The starting design is a 124-residue nanobody that sits against a largely helical face of its target, an S-layer homology domain-containing protein from Kocuria palustris.

Target: GWSDGTFRPNENIHRDAMAAVAYRMAGSPAYTPPRVSPYRDVAPGSQFYKEITWARSQGLLTGWADGTFRPTADIDRNATAALLYRMSGSPAYTA

Starting design: QVQLQESGGGLVQAGGSLRLSCAASGRIDSDYVMGWFRQAPGKEREFVATVLLSPDITVYADFVKGRFTLSRDNAKNMVYLQMNSLKPEDTAVYYCGAFSLYYYRGRSSNFDYWGQGTQVTVSS

Here is the predicted structure of the unmutated complex.
């Protein structure tokens, strides 16, 4: 079930789940994913295909030179924060 | 479970300001994203702003253009939307939403929890 696992014990998140987080934080914008996957290891129709291809289109998460996205690779909290800061587009304001 | 309650809506003249509040109750912590959406009559629900509660990272819709500011009080589990320079086009029901950053499987593209909404009416 969708409540029976956890990303959280090691504070890492899979790259595919990170794309989904970013997509939801952007307000789940209307987006039509490409019919042909830009990544060898992410098939059209996979669970996060829309979110992954959206994140690529925004420059938020990119793949490797070998054409892979590596959807189940971990992304640590610092990389997560850096990605979300780039997405925020907030005016330069420091506390 | 998380429950969300919006407040602070009302009638305001164009150019005026309102501050919306969203109180979260239940099991909510710093691993949540909270945010605001709005829906005008005859239109689809529209993204306004979201915030990751820790670290404080905020995303705004393009139409906001600095007029709205999202802030929060983590101790009280409150999120605020300060709306300045209001225009008649901002008239809508404003909804608070939330989801957990670390929800396993991530099966939905939508927020997991919604409030009942608060009406904002901007007259010319």
């Amino acid at each position: 079930g969708w409540s029976d696992g956890t990303f959280r014990p090691n504070e890492n998140i899979h790259r595919d789940a990170m794309a989904a987080v970013a997509y939801r934080m952007a307000g789940s914008p209307a987006y039509t994913p490409p019919r042909v996957s830009p990544y060898r290891d992410v098939a059209p129709g996979s669970q996060f295909y829309k979110e992954i291809t959206w994140a690529r289109s925004q420059g938020l998460l990119t793949g490797w030179a070998d054409g892979t996205f590596r959807p189940t690779a971990d992304i640590d909290r610092n990389a997560t924060a850096a990605l979300l800061y780039r997405m925020s587009g907030s005016p330069a304001y420091t506390a | 479970q998380v429950q969300l309650q919006e407040s602070g809506g009302g009638l305001v003249q164009a150019g005026g300001s309102l501050r919306l509040s969203c109180a979260a109750s239940g099991r909510i912590d710093s691993d949540y994203v909270m945010g605001w959406f709005r829906q005008a009559p005859g239109k689809e629900r529209e993204f306004v702003a979201t915030v990751l509660l820790s670290p404080d990272i905020t995303v705004y819709a393009d139409f906001v253009k600095g007029r709205f500011t999202l802030s929060r009080d983590n101790a009280k589990n409150m999120v605020y939307l300060q709306m300045n320079s209001l225009k008649p086009e901002d008239t809508a029901v404003y909804y608070c939403g939330a989801f957990s950053l670390y929800y396993y499987r991530g099966r939905s593209s939508n927020f997991d929890y919604w409030g009942q909404g608060t009406q904002v009416t901007v007259s010319s």

Every structure and binding outcome here is predicted by computation, and none is measured. Numbering runs sequentially along each chain, not by an antibody scheme, and residues belong to the binder unless labelled as the target's.

Val33 in CDR1 and Thr50 and Leu52 in CDR2 gather around target Met25, while Ile57 and Val59 lie along the target helix spanning Ala81 to Ser88. CDR3 reaches target Phe7, Val21 and Arg24, and its Asp112 forms a salt bridge with that arginine. Each variant is built on the best design so far, the incumbent, and compared with it.

Tyr103→Asp, in CDR3, is expected to leave binding about the same. The tyrosine only grazes target Phe7, and the aspartate only grazes target Arg24, forming no salt bridge. The pose shifts, but the starting design remains the incumbent.

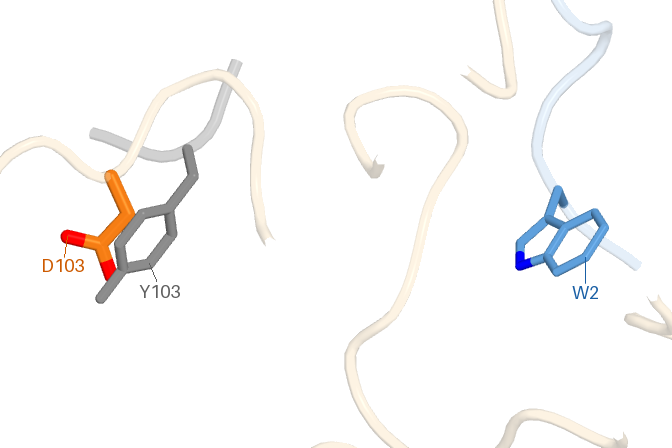
Tyr103→Asp is shown with target Trp2; in close-ups the old side chain is gray, the new one orange and target residues blue. Here and below, any dashes link polar atoms that lie close in one sampled model; the description keeps to bonds found in a majority of the models.

Pro55→Phe, in CDR2, is expected to make a stronger binder. Proline hardly reaches target Ala81 and Tyr85, whereas phenylalanine, in a shifted pose, rests against target Phe7, Arg77, Thr80, Ala81 and Leu84. The large ring probably covers nonpolar surface that proline leaves open, and Leu52 now meets target Leu84 too. This variant becomes the incumbent.

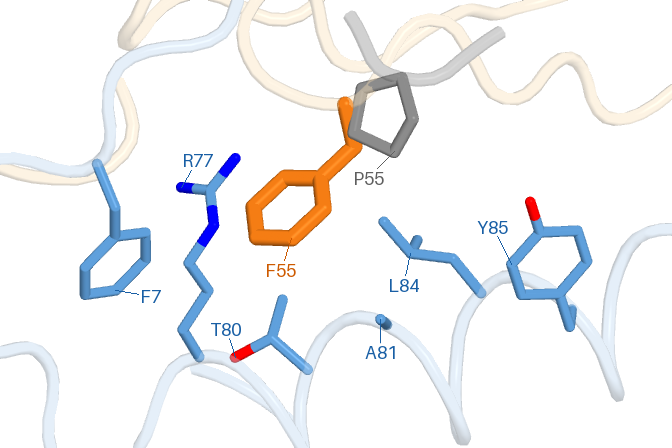
Pro55→Phe is shown with target Phe7, Arg77, Thr80, Ala81, Leu84 and Tyr85.

With Thr58→Leu in CDR2 and Phe99→Arg in CDR3, a far weaker binder is expected. No reliable pose emerges, so only the old contacts offer clues. Thr58 just brushes target Ser88, but Phe99 lies against target Val21 and Arg24. Arginine there might sacrifice packing and bring like charges together, though neither mutation is tested alone.

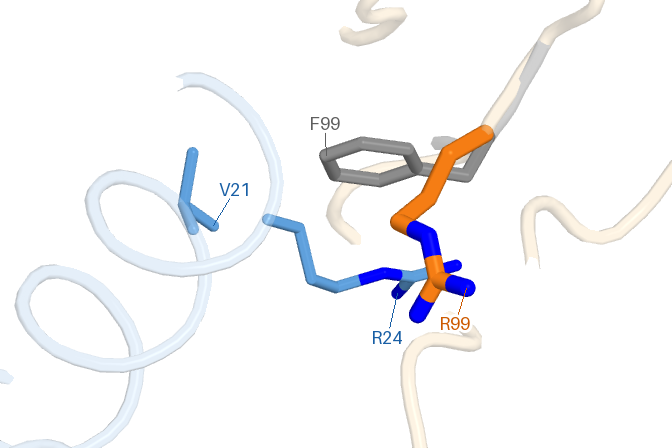
Phe99→Arg is laid onto the earlier design's pose, with target Val21 and Arg24.

Thr50→Asn, in CDR2, gives an expected binder of much the same strength. Both side chains touch target Met25 and hydrogen-bond to its backbone, and asparagine adds a bond to the backbone of target Arg24. The pose shifts and other contacts are traded, perhaps offsetting that addition. Thr50 stays.

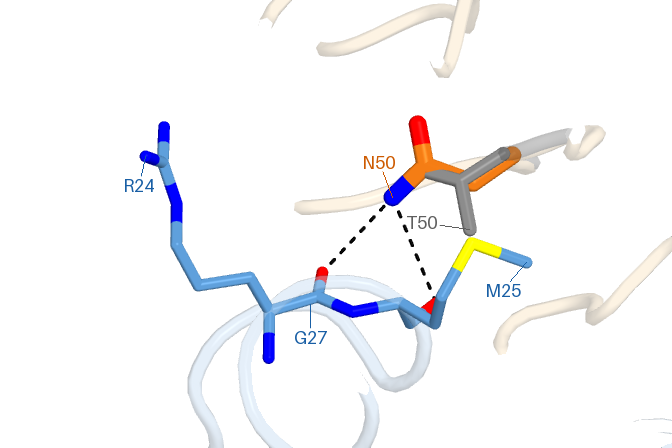
Thr50→Asn appears with target Arg24, Met25 and Gly27.

The Phe55→Ile variant is expected to be a weaker binder. Of the ring's partners, isoleucine keeps only target Ala81, and Leu52 also loses target Leu84. Hydrophobicity alone seems insufficient here: the shorter, branched side chain cannot span the same surface.

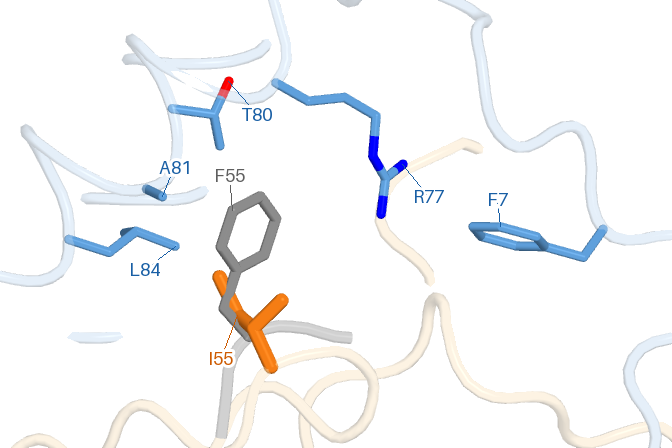
Phe55→Ile is drawn with target Phe7, Arg77, Thr80, Ala81 and Leu84.

Combining Ser54→Asn in CDR2 with Ser109→Asp in CDR3 is expected to yield a weaker binder. Position 54 makes little contact either way. Position 109 trades a backbone hydrogen bond to target Arg24 for one to target Ser28, adding contact with target Tyr23 and a salt bridge to target Lys50. However, Phe55 loses target Phe7 and Leu84, and Tyr104 loses target Ala20. The lost packing may outweigh the polar gains.

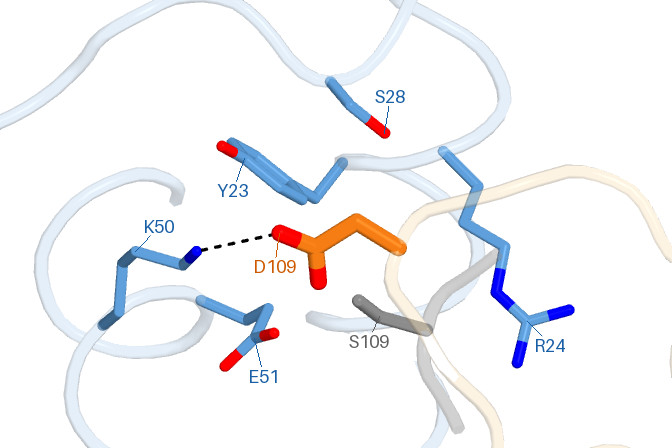
Ser109→Asp is shown with target Tyr23, Arg24, Ser28, Lys50 and Glu51.

Leu52→Phe in CDR2 and Tyr104→Arg in CDR3 together give what is expected to be a much weaker binder. Phe52 keeps target Met25 and Leu84 and adds target Met18, Val21 and Thr80. But Tyr104 covers target Ala17, Ala20, Val21, Arg24 and Phe48, and in the shifted pose arginine leaves them for a salt bridge with target Glu11. Uncovering that mostly nonpolar patch is a likely cost, although the bulkier Phe52 could contribute.

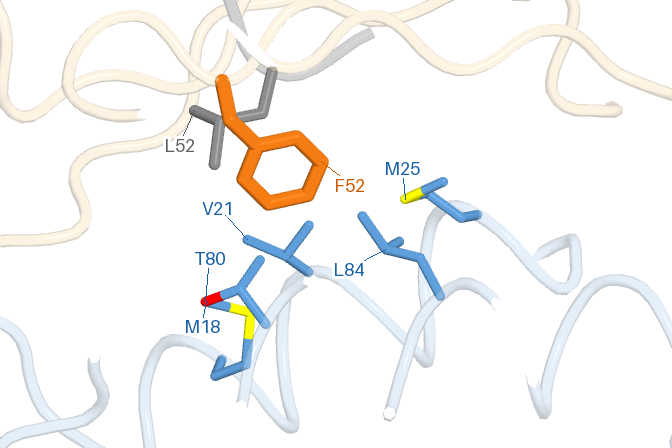
Leu52→Phe appears with target Met18, Val21, Met25, Thr80 and Leu84.

The CDR3 pair Leu101→Trp and Tyr104→His is expected to produce a far weaker binder. Tryptophan retains leucine's contact with target Ile13 and extends to target Val21 and Thr80, while the smaller, more polar histidine finds no lasting partner. Both replacements of Tyr104 thus vacate its patch, which suggests that the tyrosine matters, though neither isolates it.

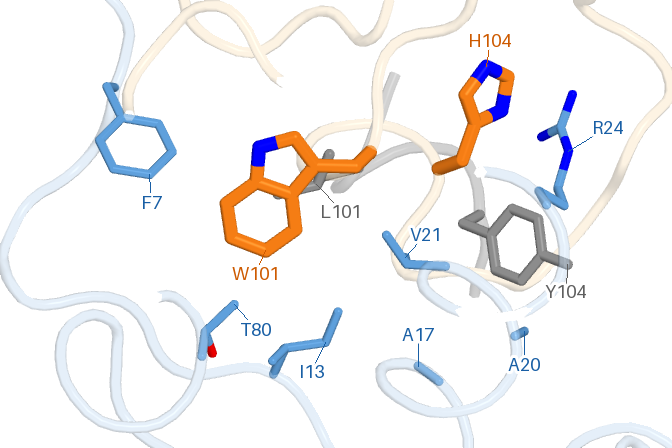
Leu101→Trp and Tyr104→His are shown with target Phe7, Ile13, Ala17, Ala20, Val21, Arg24 and Thr80.

For Ile28→Tyr with Val33→Tyr, both in CDR1, the expectation is a much weaker binder. In the incumbent, Ile28 touches target Trp2 and Val33 touches target Met25. The variant cannot be placed with confidence. A tyrosine may be too large for valine's space, but either mutation could be responsible.

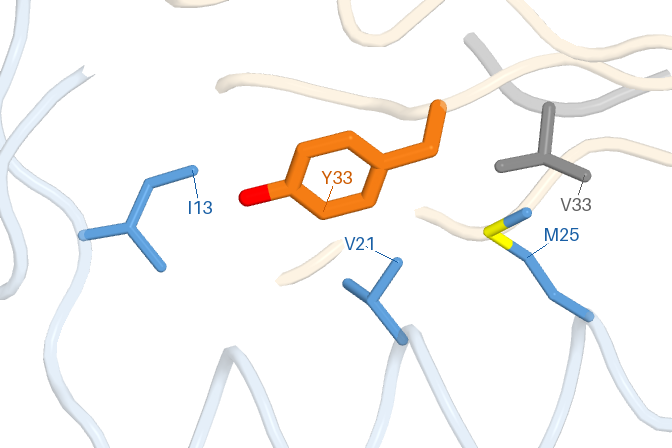
Val33→Tyr is drawn with target Ile13, Val21 and Met25.

Phe111→Tyr, in CDR3, is expected to make a weaker binder. Either ring merely skims target Arg24, so local contacts do not explain the result. The cost may lie in the accompanying pose shift, which takes Phe55 away from target Phe7, Arg77 and Thr80.

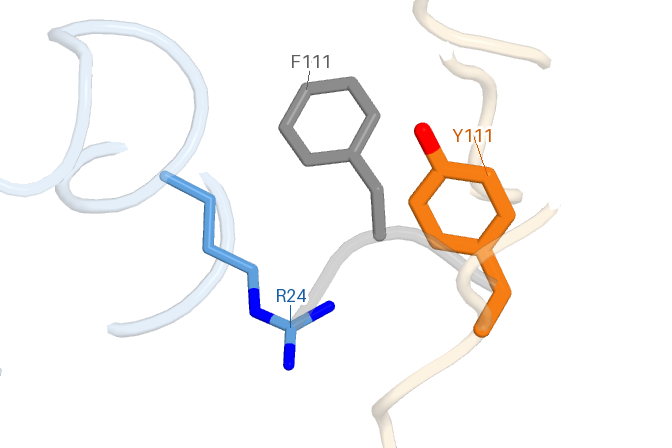
Phe111→Tyr is shown with target Arg24, the old binder laid onto the new pose.

A variant carrying Asp29→Trp in CDR1 and Phe55→Tyr is expected to be a far weaker binder. Position 29 exchanges a salt bridge with target Arg8 for contact with target Ser3. Tyr55 keeps target Phe7 and Ala81 but loses target Arg77, Thr80 and Leu84. Its hydroxyl may be awkward to bury against this helix, though the two effects cannot be separated.

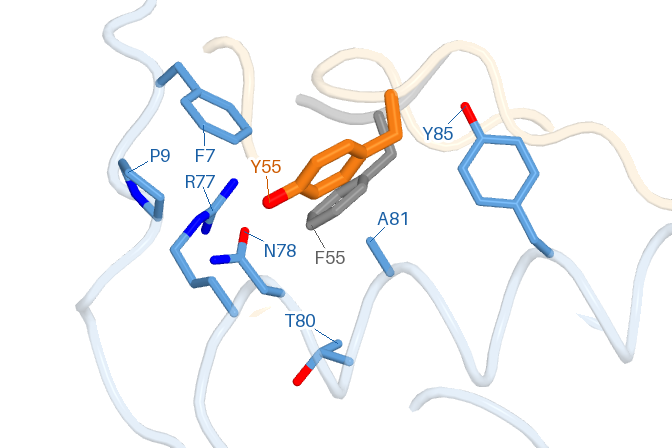
Phe55→Tyr appears with target residues including Phe7, Arg77, Thr80 and Ala81.

Phe55→Gln with Phe99→Leu is expected to give a much weaker binder. Glutamine replaces the ring's broad packing with a backbone hydrogen bond to target Arg77, and Leu99 keeps target Arg24 but loses target Val21. The pose moves, and Thr50 and Leu52 let go of target Met25. Removing both rings plausibly unseats the centre of the interface.

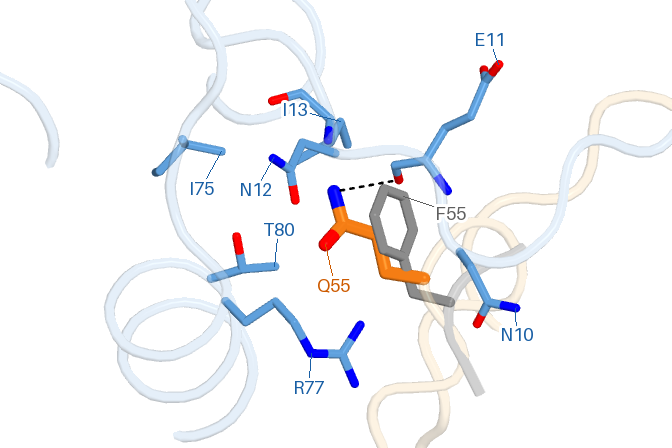
Phe55→Gln is shown with target residues including Ile75, Arg77 and Thr80, the old binder laid onto the new pose.

With Ile28→Arg in CDR1 and Thr58→Pro in CDR2, the design is expected to be a stronger binder. The contacts do not readily say why: Arg28 gives up isoleucine's contact with target Trp2 without finding a stable replacement, and proline, like threonine, only brushes target Ser88. As the pose shifts, Leu52 trades target Leu84 for target Val21, Phe55 loses target Phe7, and Asp29 loses its salt bridge. Proline might stiffen CDR2, but that is conjecture. Both mutations carry forward.

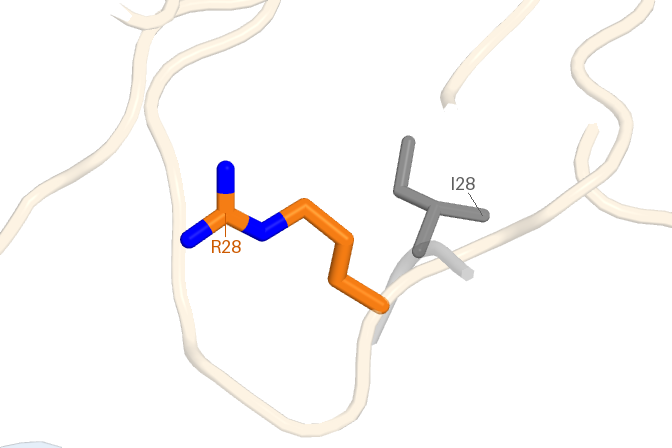
Ile28→Arg is shown with the old binder laid onto the new pose and no target residue near enough to draw.

Phe55→Lys and Asp56→Ser, neighbours in CDR2, are expected to make a far weaker binder. Position 56 has no persistent target contact in either form. Lysine still lies against target Thr80 and Leu84, but loses target Ala81 and brings a positive charge close to target Arg77. Repulsion in place of ring packing is a likely explanation.

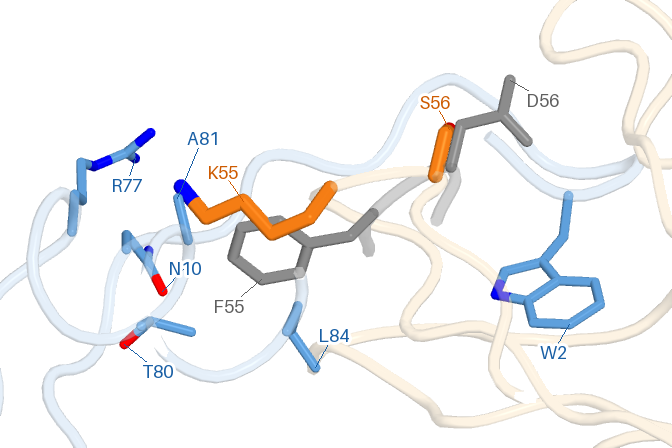
Phe55→Lys and Asp56→Ser appear with target Trp2, Asn10, Arg77, Thr80, Ala81 and Leu84.

From Tyr102→Ser with Tyr103→Arg, in CDR3, a stronger binder is expected. Neither residue at 102 holds onto the target, and position 103 goes from grazing target Phe48 to placing a like charge near target Arg24, normally a penalty. The benefit may be indirect: Leu101 gains target Ile13, Tyr104 gains target Ala20, and Leu52 returns from target Val21 to target Leu84. This variant becomes the incumbent.

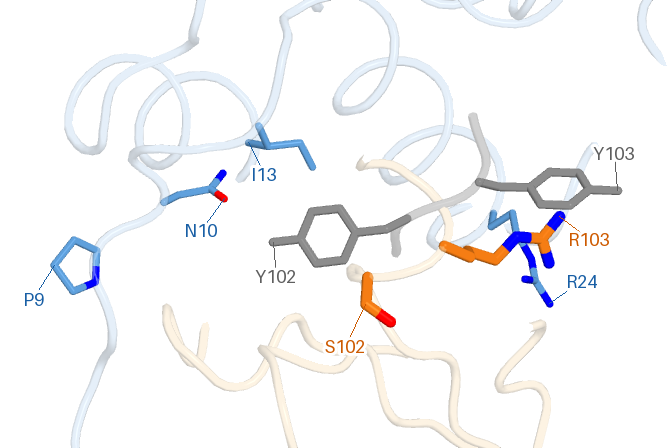
Tyr102→Ser and Tyr103→Arg are drawn with target Pro9, Asn10, Ile13 and Arg24.

Met34→Trp in CDR1 plus Thr50→Arg in CDR2 is expected to yield a much weaker binder. Met34 touches target Trp2, and Thr50 sits against target Met25, bonded to its backbone. Both replacements are bulkier and might crowd these sites, but there is no trustworthy pose to check this against.

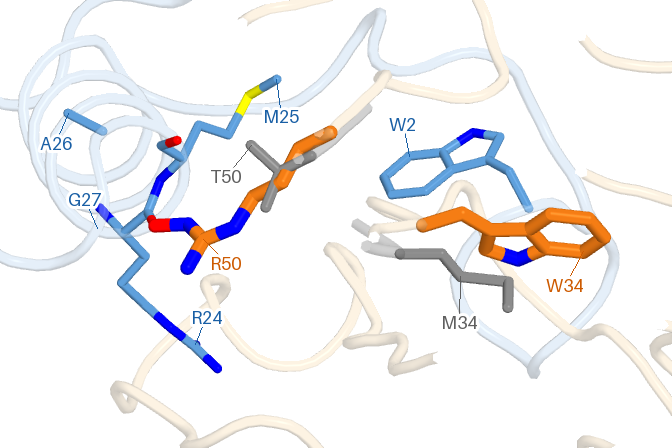
Met34→Trp and Thr50→Arg are shown with target Trp2, Arg24, Met25, Ala26 and Gly27.

The CDR2 variant with Leu53→Tyr and Phe55→Gln is expected to be a far weaker binder. Its placement is uncertain. In the incumbent, Leu53 meets target Trp2, and Phe55 covers target Arg77, Thr80, Ala81 and Leu84. Losing that ring is a plausible cause, consistent with its other replacements, though Tyr53 may share the responsibility.

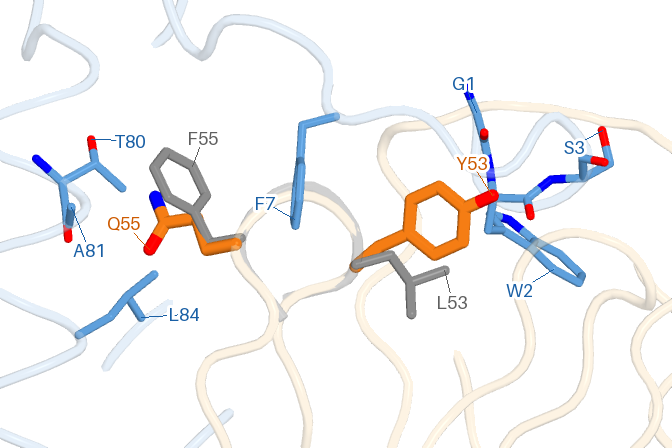
Leu53→Tyr and Phe55→Gln are laid onto the earlier design's pose, with target residues including Trp2, Phe7, Thr80, Ala81 and Leu84.

The best design overall carries Ile28→Arg, Pro55→Phe, Thr58→Pro, Tyr102→Ser and Tyr103→Arg. Its interface is confidently predicted, and it is expected to be a far stronger binder than the starting design.

Final design: QVQLQESGGGLVQAGGSLRLSCAASGRRDSDYVMGWFRQAPGKEREFVATVLLSFDIPVYADFVKGRFTLSRDNAKNMVYLQMNSLKPEDTAVYYCGAFSLSRYRGRSSNFDYWGQGTQVTVSS

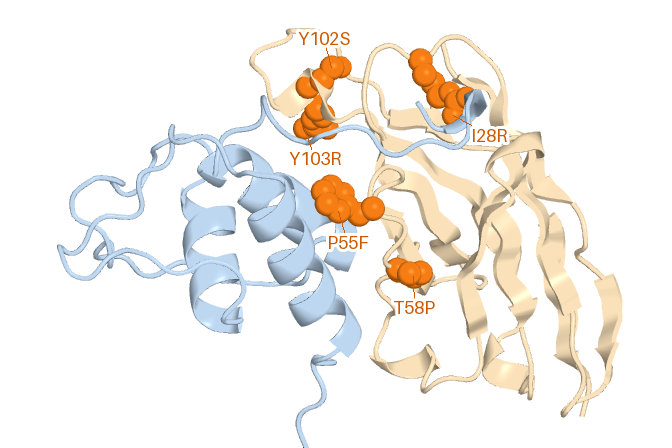
The whole final complex has the target in pale blue and the binder in pale orange, with side chains that differ from the start as orange spheres.

Against this target, the predictions favor broad nonpolar coverage of the helices. The clearest preference is phenylalanine at binder position 55, against target Arg77, Thr80, Ala81 and Leu84. Paired mutations suggest, less firmly, keeping aromatic Tyr104 over target Ala17, Ala20, Val21 and Phe48, and Phe99 against target Val21 and Arg24.

Around target Met25, the favored arrangement has compact Val33, hydrophobic Leu52 and a small hydrogen-bonding residue at 50, either threonine or asparagine. The final model also retains Asp112's salt bridge to target Arg24 and surrounds target Trp2 with binder side chains, including Tyr32, Met34, Leu53 and now Arg28, although these contacts are not tested individually.

The predictions argue against smaller, polar or positive replacements for the key rings and, more tentatively, against extra bulk around target Met25 and Trp2. A new salt bridge or hydrogen bond is not enough to improve predicted binding in these variants when established packing is lost along with it.